# Fitting a nanobody to the loops of a bacterial deacetylase

How does a protein grip a surface that offers bare backbone, greasy side chains and charged groups side by side? Each asks for a different partner, and any polar group that gets covered needs something to replace the water it loses. This is the problem posed by a loop-rich site on our target, a bacterial O-acetyl-ADP-ribose deacetylase.

Target sequence: MPFFIVQHDITKIPADVIVNAANTDLLMGGGVCGAIFNAAGPEELQAACDKLAPIETGEAVITPGFNLPARFIIHTAGPIYQPSEKERCEQQLRAAYTNSLKRAVENDCVSVAFPLISSGIYGYPKEEALRVAITAIRDFLTARDLTVFLVLFDASRFFIDGNPIESIEGYVDARSLDFHELLSKKPREKGLGGV

Starting nanobody: DVQLVESGGGSVQAGGSLRLSCAASGKIYGIYFYGWFRQAPGKEREGVAAGTSRSGRKYYADSVKGRFTVSLDNAENTVYLQMNSLKPEDTALYYCAAEVPLPAARPNGGEDGYWGQGTQVTVSS

Computed backbone of the complex, before any changes:
């Protein structure tokens, strides 16, 4: 820990790693994927992705960040939502978060920013996708000291058990958002004071 | 801006066929990911079929494998869904969805791609 939920443009977050909600072919898409490709440099990123494609649903692979502030991009593919295969979809979506976090740790990263995976064109219901993301990240952080941001472009669309996302532990109001402050925190060793 | 418009829905008897079309219009530089989703009254929206432009790989829900075929005509920026051997349980509102590259990033974080307004398919027994 720490884990933060923020409303922001993921391409501008100064984390070590930005996670791309990718397709299994690692092609430049729309939405968050398109924004990441455009900000990183679409030709260079596509060339790097072509060496790694295809990936399986739930798999995660890493490339350089290119022109992003981040050092790396982790590309992961969530499931196309199937209500008749709800448990399988949940396992695959959870794997997308867990495998992305493993790639970040393997590459000596100390901060990671996630979009909400599968909630767009892949059709995962937004509240369920949010619940899977929060649960998977929190479970991973019980054993690891890693700063994780869950980045929502429009937080006003999200609820958990009827409660707005602004009431969920870890949510940071956009008006008080300061990434330099959040990234400088040491949650497990905070006994030393401001040296 | 990009707009997706579905057509080809209608009523058909069980065992019949329909072909859905999804035309993409606006400033389009190609379609990378495309899919069809459906929603019956009182049910959750579900993925039916999807593909990418690069690999030719297709995804199909188990309930439609062997009966439905998804395809993309890149020259016309049109996505198709050929539905054969239709069953009453295929009755739903069918939505087209696509990811297209844009000259500028869309700031829709997590809620990506374009969706059509849907076309109704009704299969009578």
């Amino acid at each position: 820990m720490p884990f933060f939920i923020v409303q922001h443009d993921i391409t501008k977050i100064p984390a070590d790693v930005i996670v791309n909600a990718a397709n299994t072919d690692l092609l430049m898409g729309g939405g968050v994927c398109g924004a990441i490709f455009n900000a990183a440099g679409p030709e260079e990123l596509q060339a790097a992705c072509d060496k790694l494609a295809p990936i399986e649903t739930g798999e995660a692979v890493i490339t350089p960040g290119f022109n992003l502030p981040a050092r790396f991009i982790i590309h992961t593919a969530g499931p196309i939502y199937q209500p008749s295969e709800k448990e399988r979809c949940e396992q695959q979506l959870r794997a997308a978060y867990t495998n992305s976090l493993k790639r970040a740790v393997e590459n000596d990263c100390v901060s990671v920013a996630f979009p909400l995976i599968s909630s767009g064109i892949y059709g995962y219901p937004k509240e369920e996708a949010l619940r899977v993301a929060i649960t998977a990240i929190r479970d991973f952080l019980t054993a690891r000291d890693l700063t994780v941001f869950l980045v929502l472009f429009d937080a006003s669309r999200f609820f958990i058990d009827g409660n707005p996302i602004e009431s969920i532990e870890g949510y940071v109001d956009a008006r008080s958002l300061d990434f330099h402050e959040l990234l400088s925190k040491k949650p497990r060793e905070k006994g030393l004071g401001g040296v | 801006d990009v707009q997706l418009v579905e057509s080809g829905g209608g009523s058909v008897q069980a065992g019949g066929s329909l072909r859905l079309s999804c035309a993409a219009s606006g400033k389009i530089y190609g379609i990378y990911f495309y899919g069809w989703f459906r929603q019956a009254p009182g049910k959750e929206r579900e993925g039916v079929a999807a593909g990418t432009s690069r690999s030719g790989r297709k995804y199909y829900a188990d309930s439609v494998k062997g009966r439905f075929t998804v395809s993309l005509d890149n020259a016309e920026n049109t996505v198709y869904l050929q539905m054969n051997s239709l069953k009453p349980e295929d009755t739903a509102l069918y939505y087209c969805a696509a990811e297209v590259p844009l000259p500028a990033a869309r700031p829709n974080g997590g809620e990506d791609g374009y969706w059509g307004q849907g076309t109704q398919v009704t299969v009578s027994s």

Residues are numbered sequentially along each chain, not by an antibody scheme, and CDR1, CDR2 and CDR3 are the nanobody's variable loops. Every structure and binding outcome here is computed, not measured.

## CDR2 and the far end of CDR3

What does R54F do, given that the binder's Arg54 lies against target Leu27 and forms a salt bridge with Asp50? The change is predicted to be deleterious, so the starting design remains the running best. No reliable pose emerges. A phenyl ring could suit a leucine, but it cannot pair with a carboxylate, and that is the likely cost.

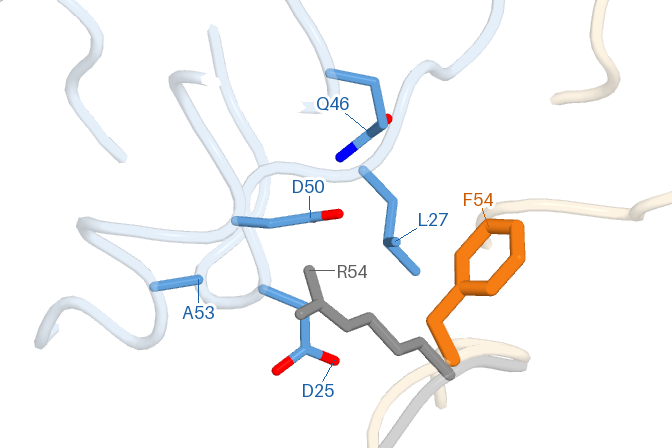
R54F laid onto the earlier pose near target Asp25, Leu27 and Asp50, with the old side chain gray, the new one orange and target residues blue. Each close-up shows one of several predicted models, with close polar atoms joined by dashes; a bond that most other predictions lack is treated as absent in the text.

The binder's Asp112 meets target Ile121 through a hydrogen bond between backbones, so does the side chain change D112W matter? The design comes out behind in the prediction, and its placement is uncertain. Tryptophan has the same backbone groups, so its bulk or the missing charge may be responsible.

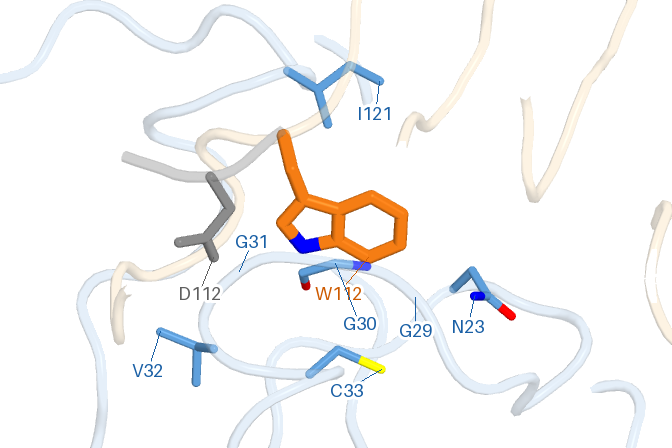
D112W with target Asn23, Gly29 to Cys33, and Ile121.

## CDR1 and CDR2

In CDR1, Tyr32 rests on target Met28 and Gly29. How does Y32Q fare? It is predicted to bind more tightly and becomes the running best. Gln32 still touches Met28, and the binder's Pro101 now reaches that methionine too. Perhaps the slimmer side chain lets CDR3 settle closer.

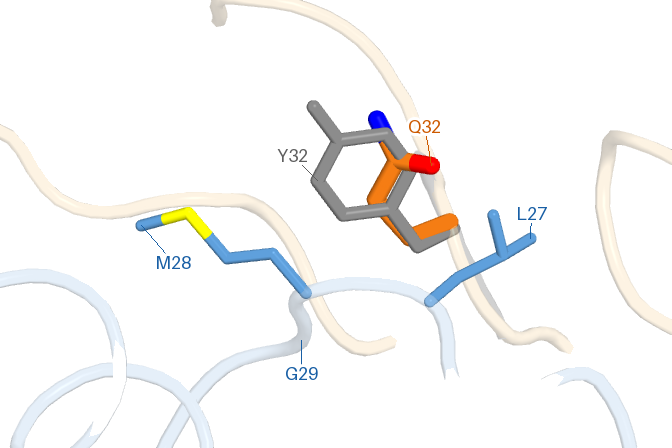
Y32Q beside target Leu27, Met28 and Gly29.

The binder's Thr52 sits against target Asp25 and hydrogen-bonds to it. What happens when T52R offers that acid a positive charge? The predicted effect is strongly negative, and no trustworthy pose is found. Arginine is probably too long for a position already so close to its partner.

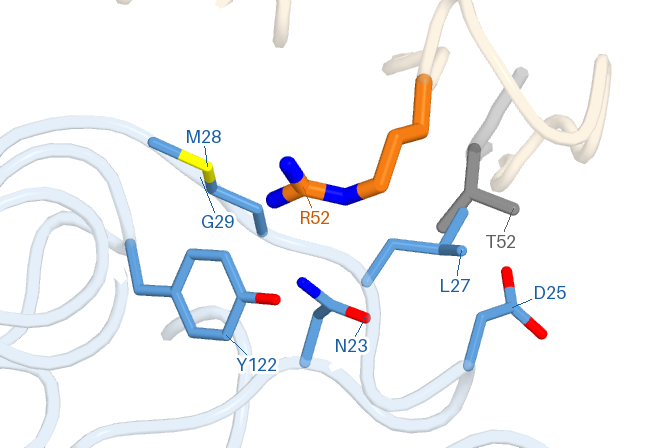
T52R near target Asn23, Asp25 and Leu27.

And R57Y, where the binder's Arg57 currently touches target Pro54 and pairs with Glu56? This change is predicted to be harmful. Tyr57 lies against target Asn23 instead, and although the binder's Phe37 and Arg106 gain packing, its Arg54 loses the bridge to Asp50. The added packing seems not to repay the lost charge pairs.

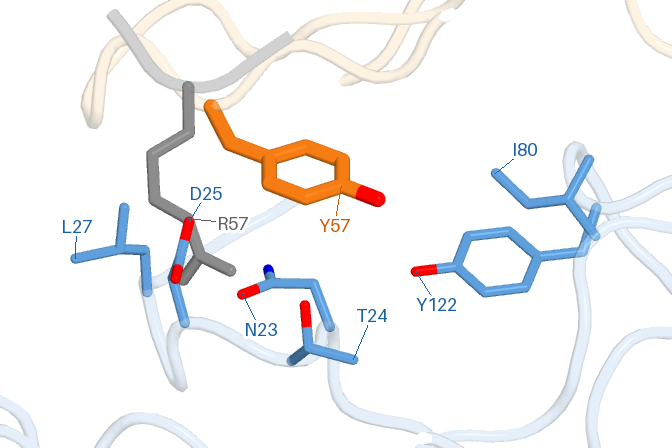
R57Y, with the old binder laid onto the new pose, near target Asn23, Asp25 and Ile80.

## The second half of CDR3

The binder's Pro107 leans on target Phe153. How does the larger hydrophobic side chain of P107L do there? The design is predicted to bind more weakly. Leu107 finds no lasting partner, though the binder's Phe37 gains contact with target Ile121. Hydrophobicity presumably helps only if the loop presents it to the target.

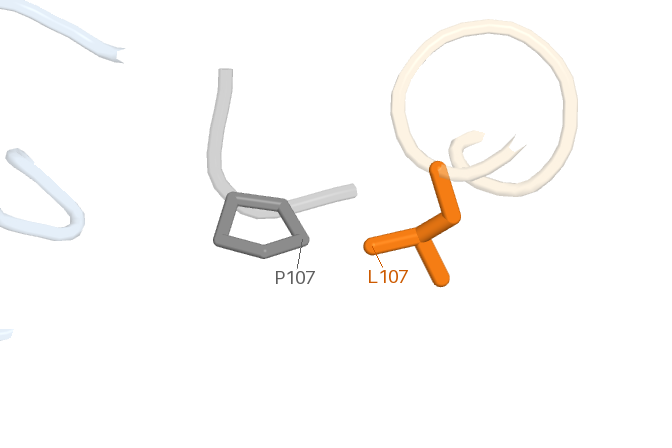
P107L, with the old binder laid onto the new pose and no target residue near enough to draw.

In the running best, Asp112 now forms a salt bridge with target Arg157. What follows from D112Y? The design comes out far behind in the prediction, without a dependable pose. Tyrosine is uncharged and much larger, so it likely gives up the bridge while demanding more room.

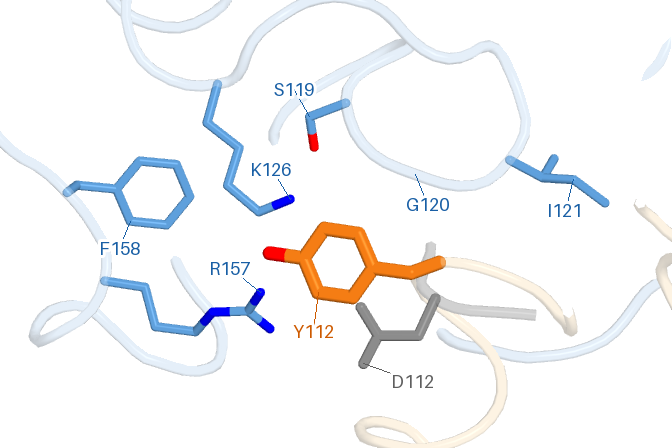
D112Y near target Ile121, Lys126 and Arg157.

Back in CDR2, Arg54 still touches target Leu27 and pairs with Asp50. What about an aliphatic side chain, R54I? This is predicted to be strongly deleterious, and the binder cannot be placed with confidence. As with phenylalanine, a greasy partner for Leu27 appears to be no substitute for the charge.

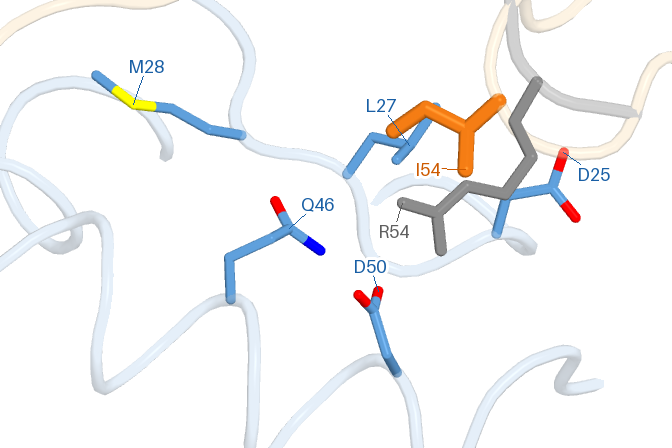
R54I laid onto the earlier pose near target Leu27, Gln46 and Asp50.

## Around the target's Ile121 and Tyr122

Phe33 of CDR1 nestles against target Ile121 and Tyr122. What should we expect from F33P? The design is predicted to bind far more tightly, and the running best now carries Y32Q/F33P. Pro33 keeps both partners and adds target Asn23. The binder's Gln32 gains packing against Leu27 and a hydrogen bond to the Met28 backbone, while its Phe37 meets Ile121. A compact, rigid residue may shape the loop so that its neighbours fit more closely.

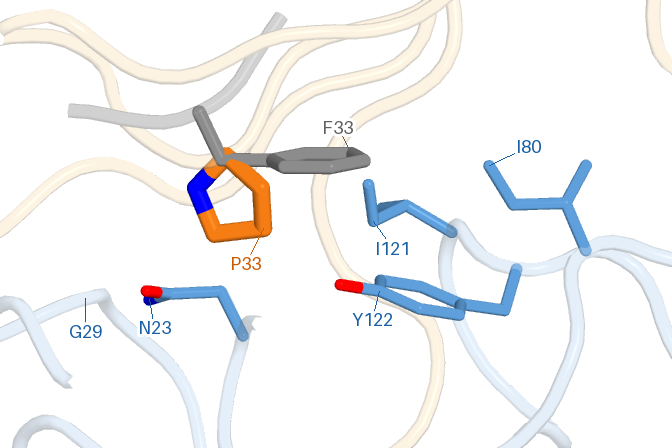
F33P beside target Asn23, Ile80, Ile121 and Tyr122.

The binder's Arg106 has no consistent contact with the target. Does R106I make a difference? It is predicted to be neutral and is not carried forward. Ile106 finds no partner either, and a backbone hydrogen bond between binder Glu111 and target Gly120 disappears at no evident cost. This side chain probably contributes little.

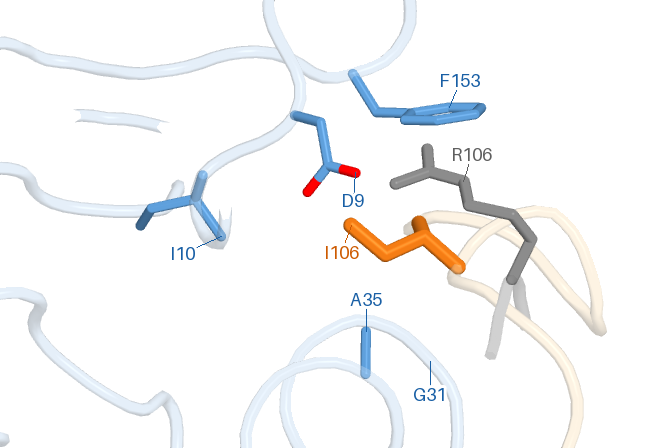
R106I with target Asp9, Ala35 and Phe153.

With Pro33 in place, the binder's Asp112 pairs with both Lys126 and Arg157 of the target. How does D112Y fare in this setting? The predicted effect is again strongly negative. Tyr112 lies against target Ser119, Gly120 and Lys126 and makes a backbone hydrogen bond with Ile121, but the salt bridges are gone. The ring can evidently be accommodated, which points to charge as what is missing.

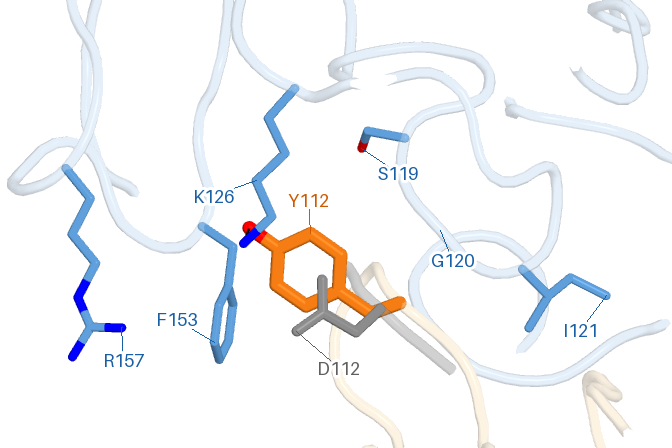
D112Y among target Ser119, Gly120, Ile121, Lys126 and Arg157.

## The CDR1 and CDR2 face

The binder's Thr52 now touches target Asn23 as well as Asp25, its hydrogen-bond partner. What of T52N, one small polar residue for another? It is predicted to be very harmful, and the pose is unresolved. Since arginine also fares badly, threonine's short, branched shape and the position of its hydroxyl may matter more than polarity alone.

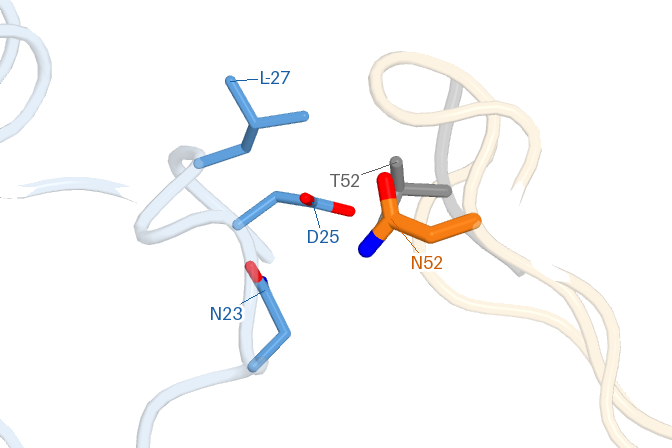
T52N beside target Asn23, Asp25 and Leu27.

Tyr34 of the binder only grazes target Ile121. What does Y34I bring? The design falls far behind in the prediction and has no convincing pose. So faint a contact does not explain this; the tyrosine may instead support the nanobody's own loops.

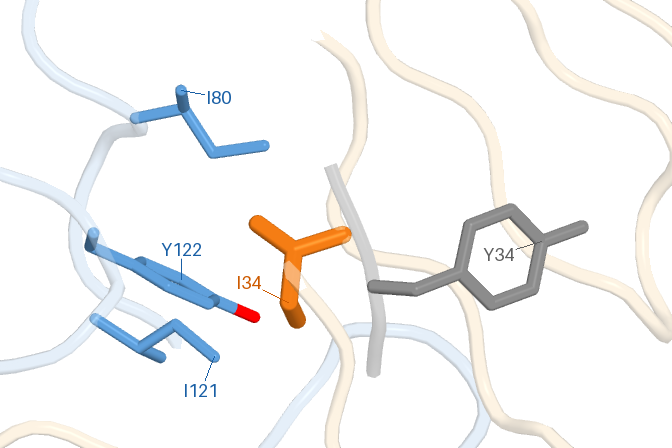
Y34I near target Ile80, Ile121 and Tyr122.

Methionine is long and flexible, much like the binder's Arg54, which spans target Leu27 and Asp50. Where does R54M land? It is predicted to bind far more weakly, again with no reliable placement. Three uncharged replacements of differing shape have now lost ground, which strengthens the inference that the salt bridge matters.

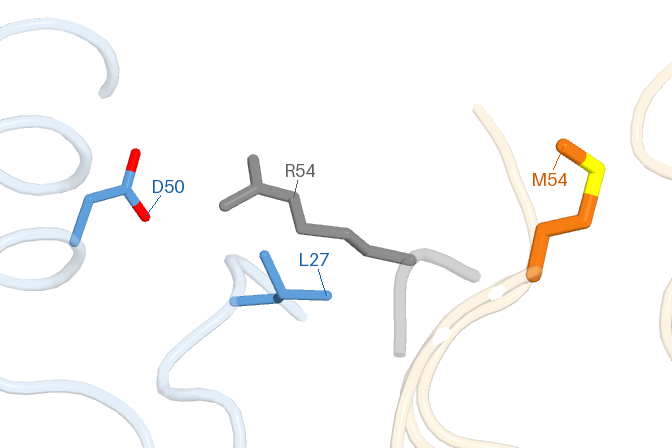
R54M laid onto the earlier pose beside target Leu27 and Asp50.

## The middle of CDR3

In the running best, Pro107 no longer holds a steady contact with the target. What does P107I do? It is predicted to be beneficial and joins the running best. Ile107 fits against target Gly31, Val32 and Phe153, while binder Asn108 hydrogen-bonds to the Gly31 backbone and binder Ala105 meets Asn38. Branching near the backbone may suit this patch better than leucine's shape does. Leucine was tried before F33P, however, so the setting could also explain the difference.

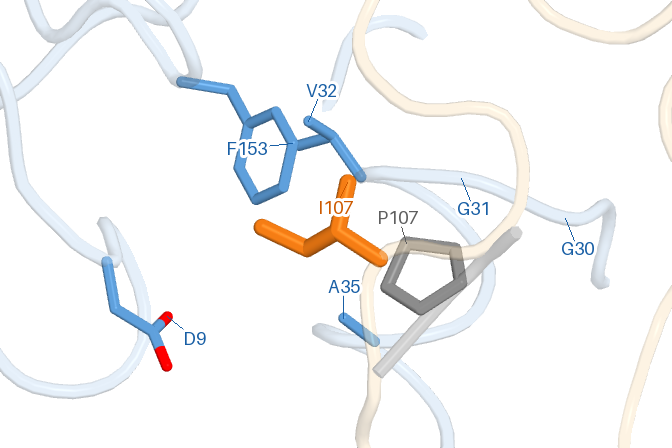
P107I beside target Gly31, Val32 and Phe153.

Nearby, the binder's Pro103 just brushes target Asn38. How does a similar change, P103V, turn out? It is predicted to be strongly deleterious, leaving no credible pose. The contacts offer little explanation, but this proline may hold CDR3 in a shape that its neighbours need.

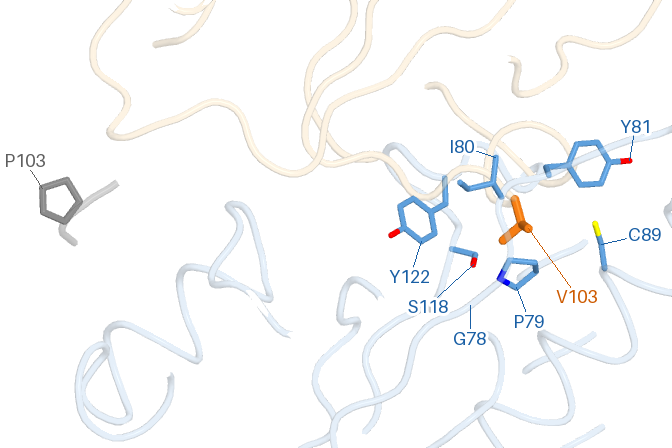
P103V laid onto the earlier pose, with target Ile80, Tyr81 and Tyr122.

## The interface as a whole

The best design carries Y32Q/F33P/P107I and comes out far ahead of the start in the prediction, with a confidently modelled interface.

Final sequence: DVQLVESGGGSVQAGGSLRLSCAASGKIYGIQPYGWFRQAPGKEREGVAAGTSRSGRKYYADSVKGRFTVSLDNAENTVYLQMNSLKPEDTALYYCAAEVPLPAARINGGEDGYWGQGTQVTVSS

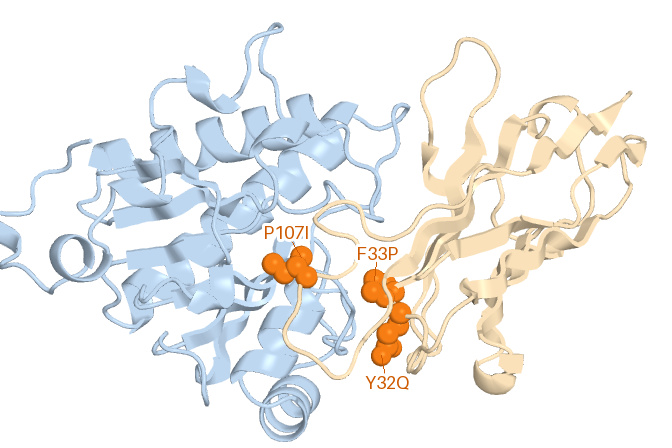
The final complex, with the target pale blue, the binder pale orange and the side chains of Y32Q/F33P/P107I as orange spheres.

So what does this target want? The predictions favor compact packing around its Ile121 and Tyr122, with proline at binder position 33. The framework's Phe37 and Trp115 also cover Ile121, though neither was varied. Glutamine is favored at 32, where it reaches the target's Met28 backbone, and isoleucine at 107, against Val32 and Phe153.

Around that packing, the predictions favor closely matched polar partners: the binder's Thr52 for target Asp25, Arg54 for Asp50, Arg57 for Glu56, and Asp112 for Lys126 and Arg157. They argue against trading those charges for hydrophobic or aromatic groups, and against lengthening residue 52. They also favor keeping the binder's Tyr34 and Pro103, since a residue that hardly meets the target can still be costly to replace.